# Fitting a minibinder to the helices of a glutaredoxin family protein

How do you cover a greasy patch when it is ringed by negative charge? Exposed phenylalanines favor being hidden from water, while the carboxylates beside them need either water or a polar partner. That was the problem posed by our target, a glutaredoxin family protein.

Here is the target: MGHIIFYTQPNCSLCDDAKLQISFAQEDINIKVTEVNIQQDDVLNELYCLSVPVLIDKDTGETIQEGNIDFVTIINFFESKYE

And here is the starting design, a minibinder of 86 residues: SNPKDVARFNRLRLQMIAAVDEYLEKYGDEDDIGRRFMEGMKRGLERMRADKEGKRHLRRFRRMLKKFKHTEELIEYVDLLLEVLN

Co-folded model of the target and the binder:
Amino acid sequence: MGHIIFYTQPNCSLCDDAKLQISFAQEDINIKVTEVNIQQDDVLNELYCLSVPVLIDKDTGETIQEGNIDFVTIINFFESKYE
Amino acid sequence: SNPKDVARFNRLRLQMIAAVDEYLEKYGDEDDIGRRFMEGMKRGLERMRADKEGKRHLRRFRRMLKKFKHTEELIEYVDLLLEVLN
Repeated sequence: MGHIIFYTQPNCSLCDDAKLQISFAQEDINIKVTEVNIQQDDVLNELYCLSVPVLIDKDTGETIQEGNIDFVTIINFFESKYE
Repeated sequence: SNPKDVARFNRLRLQMIAAVDEYLEKYGDEDDIGRRFMEGMKRGLERMRADKEGKRHLRRFRRMLKKFKHTEELIEYVDLLLEVLN
């Protein structure tokens, strides 16, 4: 089972889009999602405020995708890696 | 992969992308979830290669497109693309 850390923030239309794209991927592949609101942590906000949404593979720390998220990229990442 | 088959695949892929844009213009305001799906599928089509990975996504697109209205033309494009990858 794959695991995504989803760095997000409120009032972010791209982040809202990303949430739907993740849900489309979840229809086909088994992935867990941990949402992290960057505004609740000054270090995270400094790291990601210009980058959100950002999807990270929790197991490896690799960036899956950022900005304009699509379910095809998410599926490709996990299928190429975890079969 | 055969260069003629790759060229035909890419032509059909671009035609399907244009058809998705037309769908979004005509029907995009009718269903927010459908619109977002089409946008995600379009981004995937823009990067899609004529290979086994592309074939798996085309099968997913075919299944998912059936959930939304007015998608017969898009499903036909998926079938044409799958035929090239046969």

Every structure and binding effect that follows was computed rather than measured.

The target offered a nonpolar center of Leu20, Phe24, Phe71, Val72 and Ile75, bordered by Asp17, Glu27, Asp28, Asp70 and Glu79. The binder laid its second and third helices across it. Each mutant was made from, and compared with, the best design so far, which I'll call the working design. Mutations always belong to the binder.

## The aromatic center and its border

When Arg36→Phe and Phe37→Met went into the binder, predicted affinity fell sharply. On helix 2, Arg36 had formed a salt bridge with the target's Asp17, which phenylalanine could only rest against. Phe37 had touched the target's Phe24 and Phe71, while methionine reached Phe24 alone. Either loss could have mattered, and the starting sequence remained the working design.

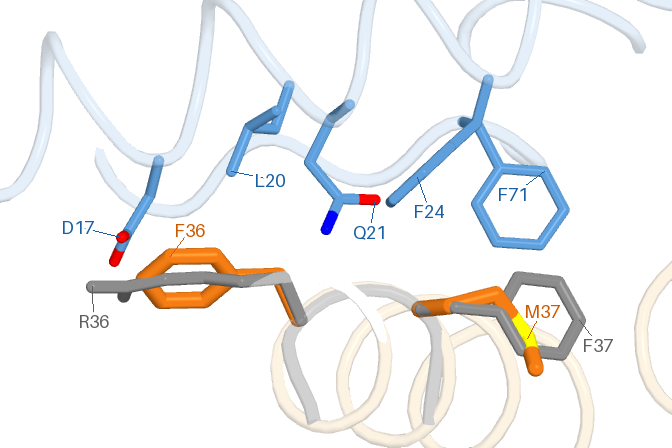
Arg36→Phe and Phe37→Met, with old side chains in gray, new ones in orange, and target Asp17, Leu20, Gln21, Phe24 and Phe71 in blue. In every panel, a dashed line is a polar contact in that particular model; some don't hold up in repeat predictions, and the text doesn't count them.

Modelled binding after Gly44→Ala and Glu53→Arg deteriorated. The new methyl group on helix 2 met the target's Val72, but the binder's neighboring Arg43 came away from target Asp70. On helix 3, arginine stayed against the target's Asn76 without the hydrogen bond that glutamate had made. Neither mutation was kept.

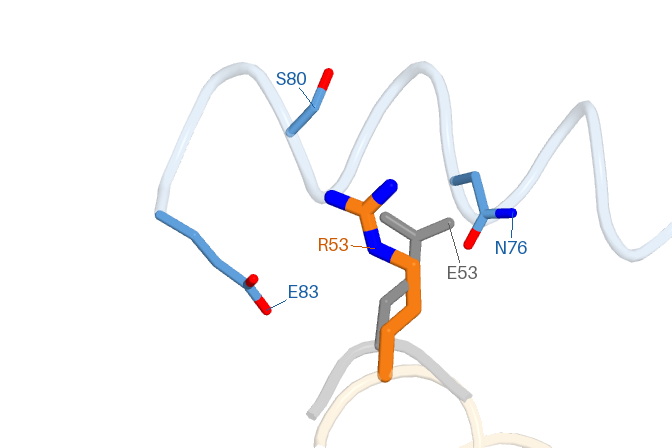
Glu53→Arg beside target Asn76, Ser80 and Glu83.

## The acidic rim

The predicted consequence of Arg47→Phe and Arg63→His was weakened binding. Arg47, on helix 2, had paired with the target's Asp70 and hydrogen-bonded to its Thr73, while Arg63, on helix 3, had paired with its Asp28. Neither replacement held a lasting contact. The binder's Arg43 took up a salt bridge to Asp70, apparently too little compensation.

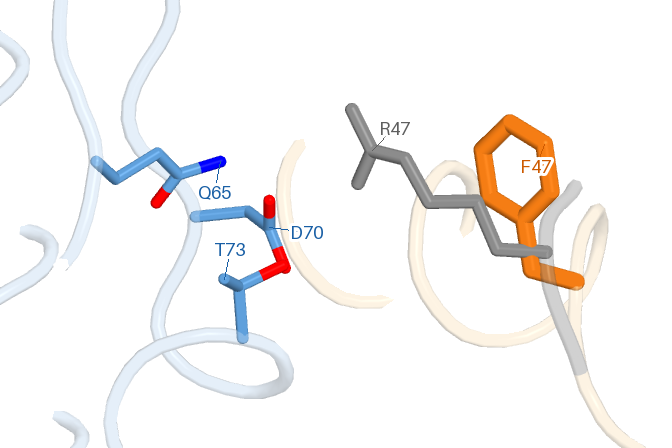
Arg47→Phe with target Gln65, Asp70 and Thr73.

Against the target, the form with Gly40→Gln, Arg60→Met and Lys67→Arg was predicted to perform far worse than the working design. It could not be placed reliably, so we have only the old contacts to reason from. Gly40 had grazed the target's Gln21 and Phe71, where glutamine may not fit. Methionine could not reproduce Arg60's salt bridges to target Asp28 and Glu79, although position 67 kept the charge that had paired with target Glu27.

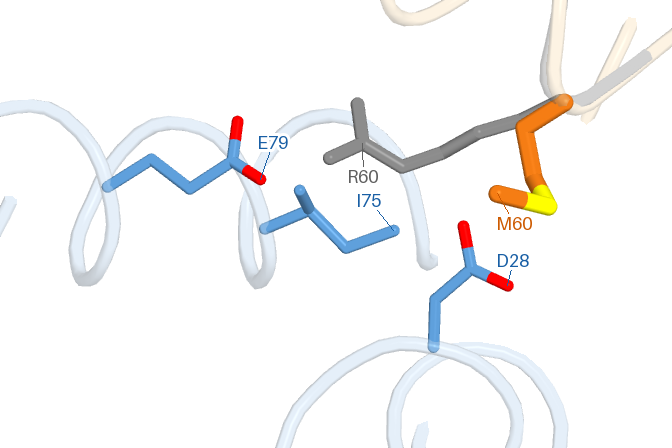
Arg60→Met, laid onto the earlier design's pose, with target Asp28, Ile75 and Glu79.

The binder bearing Arg43→Lys and Arg60→Ile greatly underperformed the working design in the predictions. Lysine kept the charge but lost Arg43's hydrogen bond to the backbone of target Ile69. Isoleucine still lay against the target's Asp28 and Ile75, but without salt bridges. The binder's His57 also lost its contact with Ile75 and its hydrogen bond to target Asn76. Simply touching this surface seemed to be insufficient.

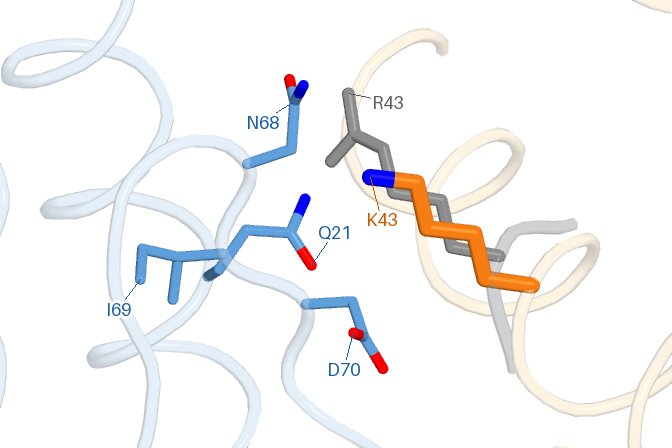
Arg43→Lys among target Gln21, Asn68, Ile69 and Asp70.

## The inner face of helix 2

When Gly40→Gln, Gly44→Arg and Arg63→Lys were introduced, expected affinity dropped steeply, and no trustworthy complex emerged. The glycines sat a turn apart, skimming the target's Asp70 and Val72, so long side chains there plausibly held the helix away. Lysine could in principle have kept Arg63's pairing with target Asp28.

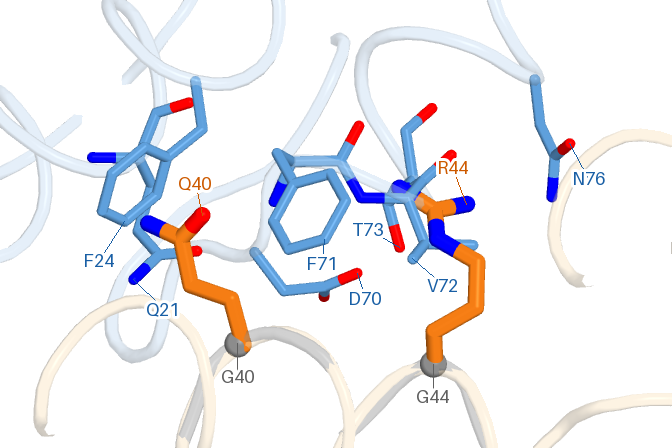
Gly40→Gln and Gly44→Arg, laid onto the earlier design's pose, with target Gln21, Phe24, Asp70, Phe71, Val72, Thr73 and Asn76.

Computed binding after Asp32→Ser, Met41→Glu and Arg47→Ile deteriorated severely, again with no dependable placement. Asp32 had made no lasting contact, but Met41 had rested on the target's Phe71, a poor neighbor for a carboxylate. Isoleucine, meanwhile, had no way to replace Arg47's polar links to target Asp70 and Thr73.

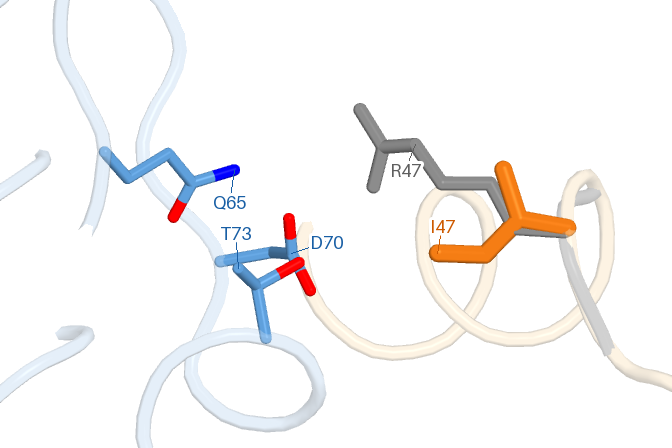
Arg47→Ile, laid onto the earlier design's pose, with target Gln65, Asp70 and Thr73.

## Around the target's Asn76

The modelled consequence of Gly40→Ala and His57→Phe was weaker binding. Alanine settled against the target's Asp70 and Phe71, and the binder's Ile33 and Met64 gained nonpolar contacts. On helix 3, phenylalanine covered target Val72, Ile75 and Asn76 as histidine had, but without the hydrogen bond to Asn76. That loss, or crowding at position 40, may have outweighed the added packing.

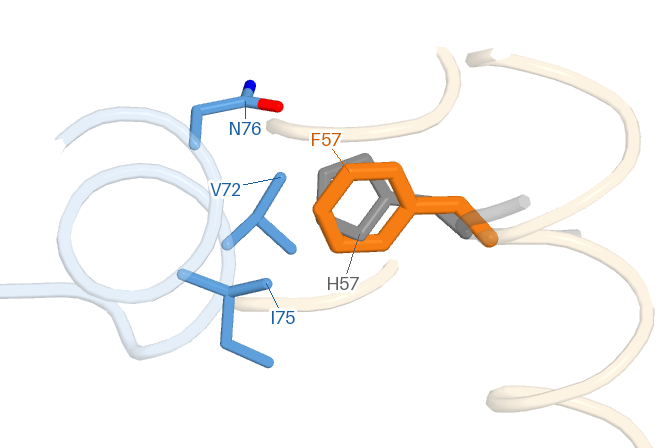
His57→Phe against target Val72, Ile75 and Asn76.

Against the target, the form with Ala18→Glu, Glu53→Arg and His57→Glu was predicted to perform better than the working design, and it took over that role. Glu57 kept the hydrogen bond to target Asn76 but no longer reached target Ile75. Position 53 lost its own hydrogen bond to Asn76, and Glu18, on helix 1, stayed off the interface. The binder's Met64 did gain contact with target Phe71, but that had also happened in poorer mutants, so the contacts left the gain unexplained.

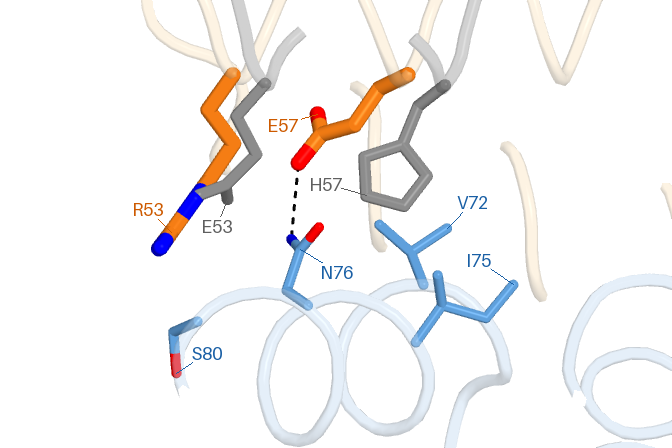
His57→Glu and Glu53→Arg with target Val72, Ile75, Asn76 and Ser80.

## Around the target's Asp17

The binder bearing Arg36→Glu, Arg47→Lys and Lys67→Gln fell far short of the working design in predicted binding, and its position on the target was uncertain. Glutamate put a negative charge where Arg36 had paired with target Asp17, and glutamine removed the charge facing target Glu27. Repulsion was a plausible cause, although lysine may also have served target Asp70 and Thr73 less well.

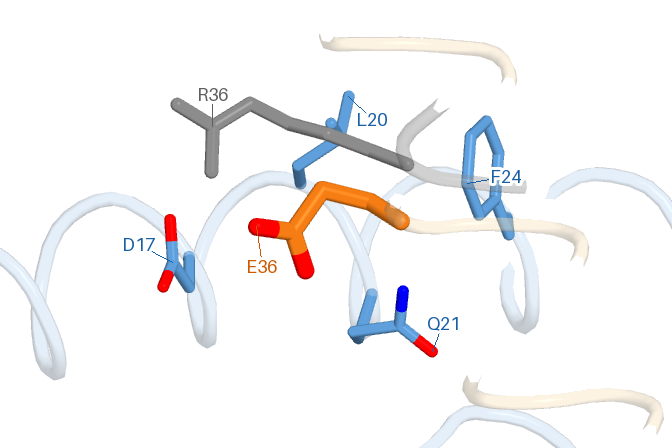
Arg36→Glu with target Asp17, Leu20, Gln21 and Phe24.

When Arg36→His and Arg53→Glu went in, predicted affinity fell a long way, leaving no reliable bound structure. Histidine, usually neutral, replaced the salt-bridge partner of target Asp17. Glutamate returned to position 53, near target Asn76, but now sat a turn from the binder's own Glu57, concentrating negative charge opposite an acidic surface.

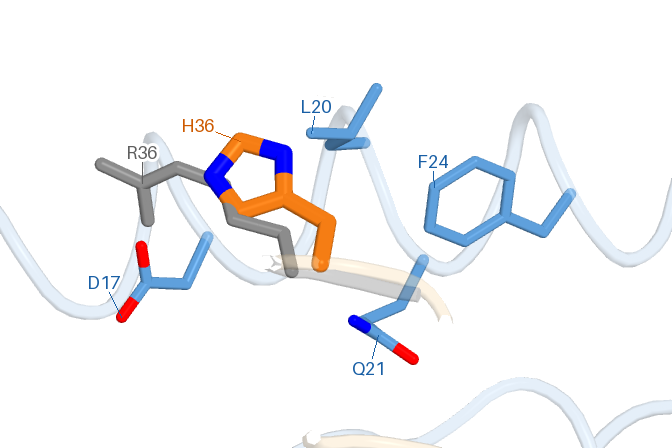
Arg36→His, laid onto the earlier design's pose, with target Asp17, Leu20, Gln21 and Phe24.

Modelled binding after Arg36→His and Glu39→Gln improved, and both mutations entered the working design. His36 hydrogen-bonded to target Asp17 in place of the salt bridge, kept the contact with target Leu20 and the backbone hydrogen bond to target Gln21, and reached target Phe24. Gln39 just brushed Asp17, and removing its predecessor's charge may have eased repulsion. Notice that the previous mutant carried the same histidine, so the accompanying mutations made the difference between them.

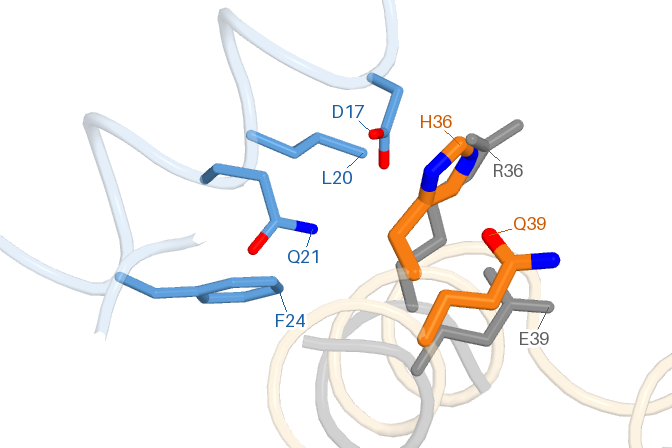
Arg36→His and Glu39→Gln with target Asp17, Leu20, Gln21 and Phe24.

## Over the target's Phe24 and Phe71

The computed consequence of Arg56→Lys and Phe61→Ile, both on helix 3, was roughly preserved binding. Lysine kept the salt bridge to target Glu79 and also reached target Glu83. Isoleucine held on to the target's Phe71 but let go of its Val72. The effects may have cancelled, or both may have been small. The working design stayed as it was.

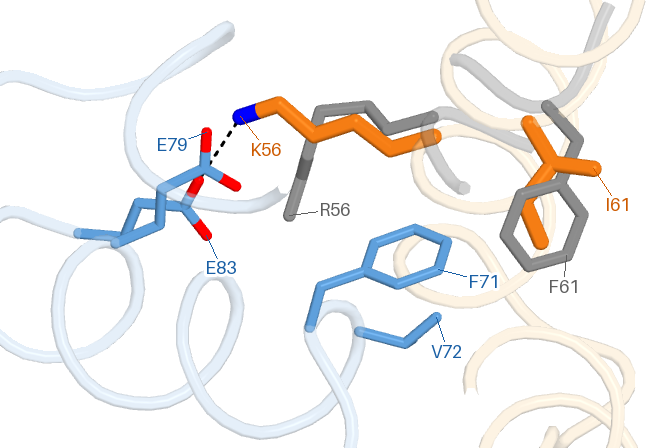
Arg56→Lys and Phe61→Ile with target Phe71, Val72, Glu79 and Glu83.

Against the target, the form with Ile33→Thr, Arg43→Glu and Met64→Ala was expected to perform far worse than the working design. Threonine still touched target Phe24. Reversing the charge at position 43, however, removed a salt bridge to target Asp17 and the hydrogen bond to target Ile69. Alanine fell short of the target's Phe24 and Phe71, which Met64 had covered, and the binder's Met41 and Arg60 lost contacts too. Both center and rim probably suffered.

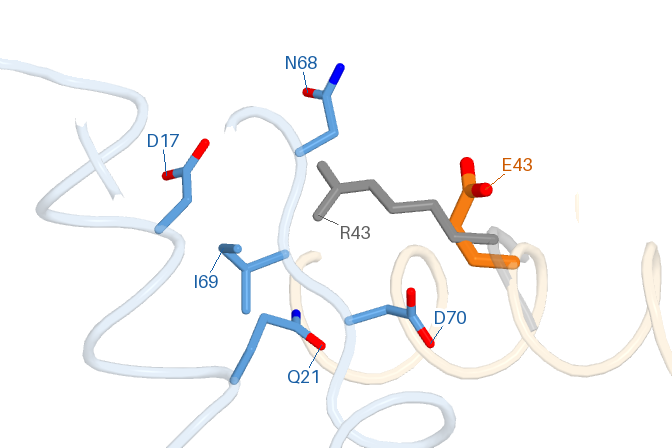
Arg43→Glu among target Asp17, Gln21, Asn68, Ile69 and Asp70.

The binder bearing Phe37→Tyr and Arg53→Ser underperformed the working design in the predictions. Tyrosine still met the target's Phe24 and Phe71, while serine scarcely reached its Asn76. Elsewhere the binder's Met41 left Phe71, and its Arg43 and Arg60 lost salt bridges to target Asp17 and Asp28, respectively. The added hydroxyl may have disturbed the seating of the helices, though its effect was not isolated.

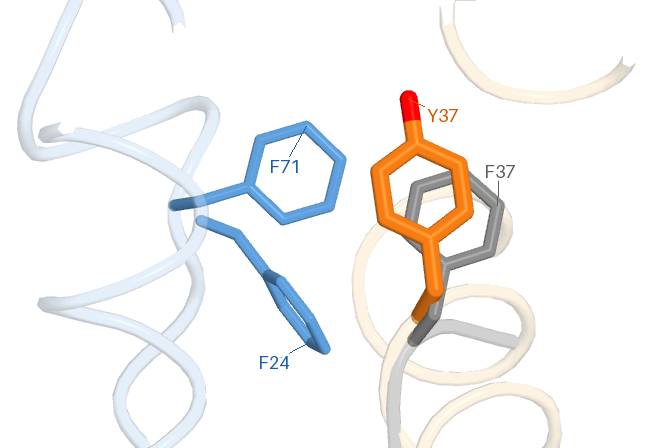
Phe37→Tyr against target Phe24 and Phe71.

## From the target's Asp70 loop into the adjoining helix

When Arg43→Met and Arg47→Val were put into the binder, computed affinity dropped sharply, and the complex could not be modelled with confidence. These arginines had engaged the target's Asp17, Asp70, Thr73 and Ile69 backbone. Nonpolar replacements presumably left those groups without suitable partners.

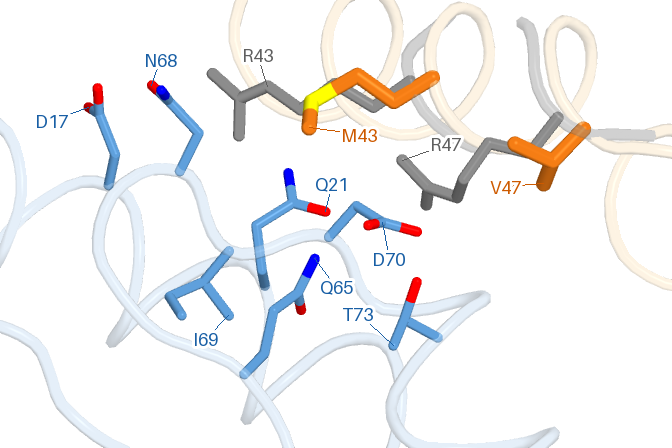
Arg43→Met and Arg47→Val with target Asp17, Gln21, Gln65, Asn68, Ile69, Asp70 and Thr73.

Predicted binding after Arg53→Thr and Glu57→Asn improved, and this mutant became the working design. Asn57 kept the hydrogen bond to target Asn76 but gave up contact with target Val72, and Thr53 only grazed Asn76, where arginine had leaned on it. Less contact hardly explained a gain. Perhaps compact, neutral side chains were easier to accommodate here than long, charged ones.

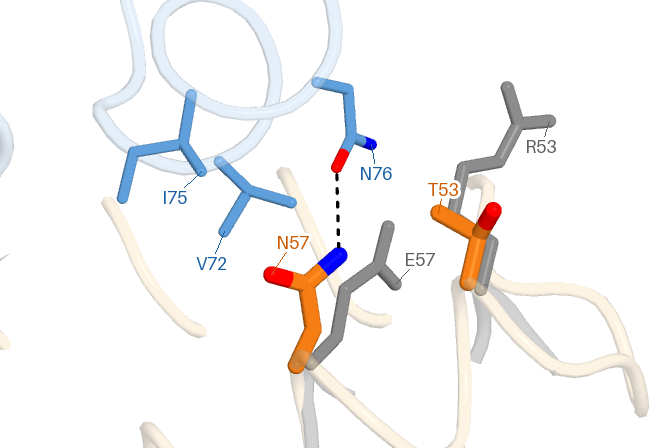
Glu57→Asn and Arg53→Thr with target Val72, Ile75 and Asn76.

The expected consequence of Phe37→Leu and Arg47→Asn was weakened binding. Leucine still reached the target's Phe24 and Phe71, but the short asparagine lost Arg47's hold on target Asp70 and Thr73. The binder's Met41 also slipped off Phe71, and its Arg43 no longer paired with target Asp17, suggesting a disturbance along helix 2.

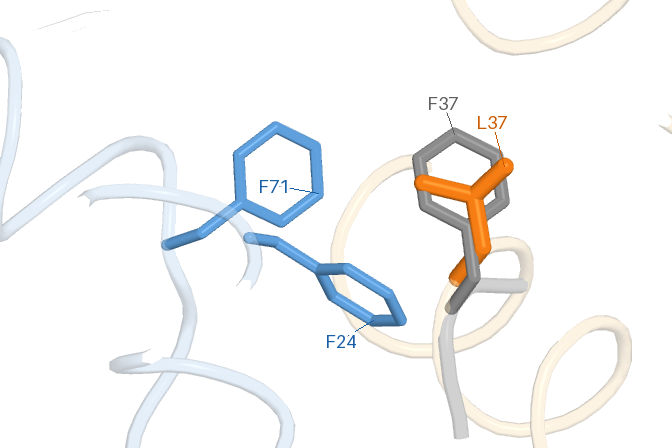
Phe37→Leu against target Phe24 and Phe71.

The binder bearing Gly40→Ser and Arg43→Ser trailed the working design by a wide margin in modelled binding. Ser40 gained a hydrogen bond to the target's Gln21 and closer contact with its Asp70 and Phe71. Ser43, however, kept none of arginine's links to target Asp17 and the loop, and the binder's His36 and Met41 lost touch with target Phe24 and Phe71, respectively. The new hydrogen bond apparently could not repay those losses.

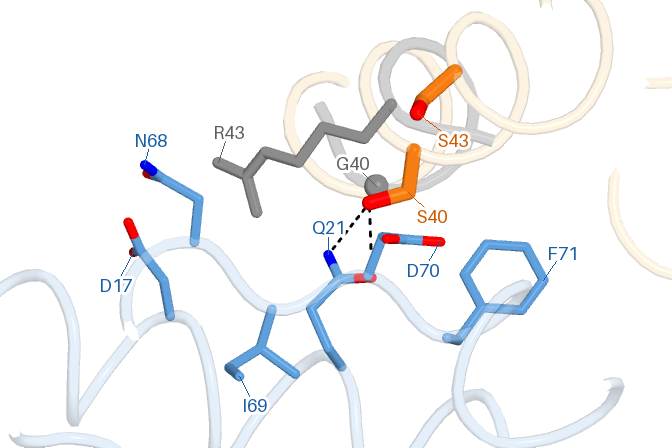
Gly40→Ser and Arg43→Ser with target Asp17, Gln21, Asn68, Ile69, Asp70 and Phe71.

## The whole interface

The best design of the series differed from the start by Ala18→Glu, Arg36→His, Glu39→Gln, Glu53→Thr and His57→Asn. It ranked far above the start in predicted binding, with a confidently modelled interface.

Here is its sequence: SNPKDVARFNRLRLQMIEAVDEYLEKYGDEDDIGRHFMQGMKRGLERMRADKTGKRNLRRFRRMLKKFKHTEELIEYVDLLLEVLN

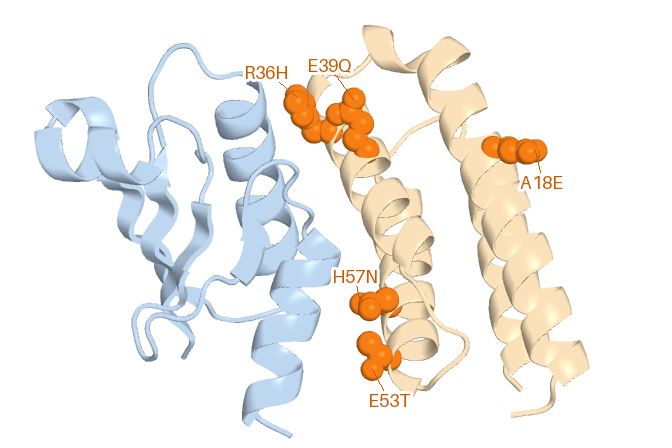
The final complex, with the target in pale blue, the binder in pale orange, and side chains that differ from the start as orange spheres.

So what did this target want from a binder? Mutations always came in groups, so the lessons for single positions are inferences. Over the target's Phe24 and Phe71, the predictions favored a nonpolar cover from the binder's Ile33, Phe37, Met41, Phe61 and Met64, with isoleucine tolerated at 61 alongside Lys56. They favored glycine at binder positions 40 and 44, where every mutant with a larger residue ranked lower.

Around the rim, they favored arginine at binder positions 43, 47 and 60, supported by positive side chains at 56, 63 and 67. Opposite the target's Asp17, they favored a hydrogen-bond donor at 36, with histidine doing best beside a neutral Gln39. Opposite its Asn76, they favored a hydrogen-bonding residue at 57, with the compact Asn57 and Thr53 doing best.

They argued against adding charge to the nonpolar center, putting acids at binder positions 36 or 43, stripping away the rim's arginines, and adding bulk where helix 2 lay closest to the target.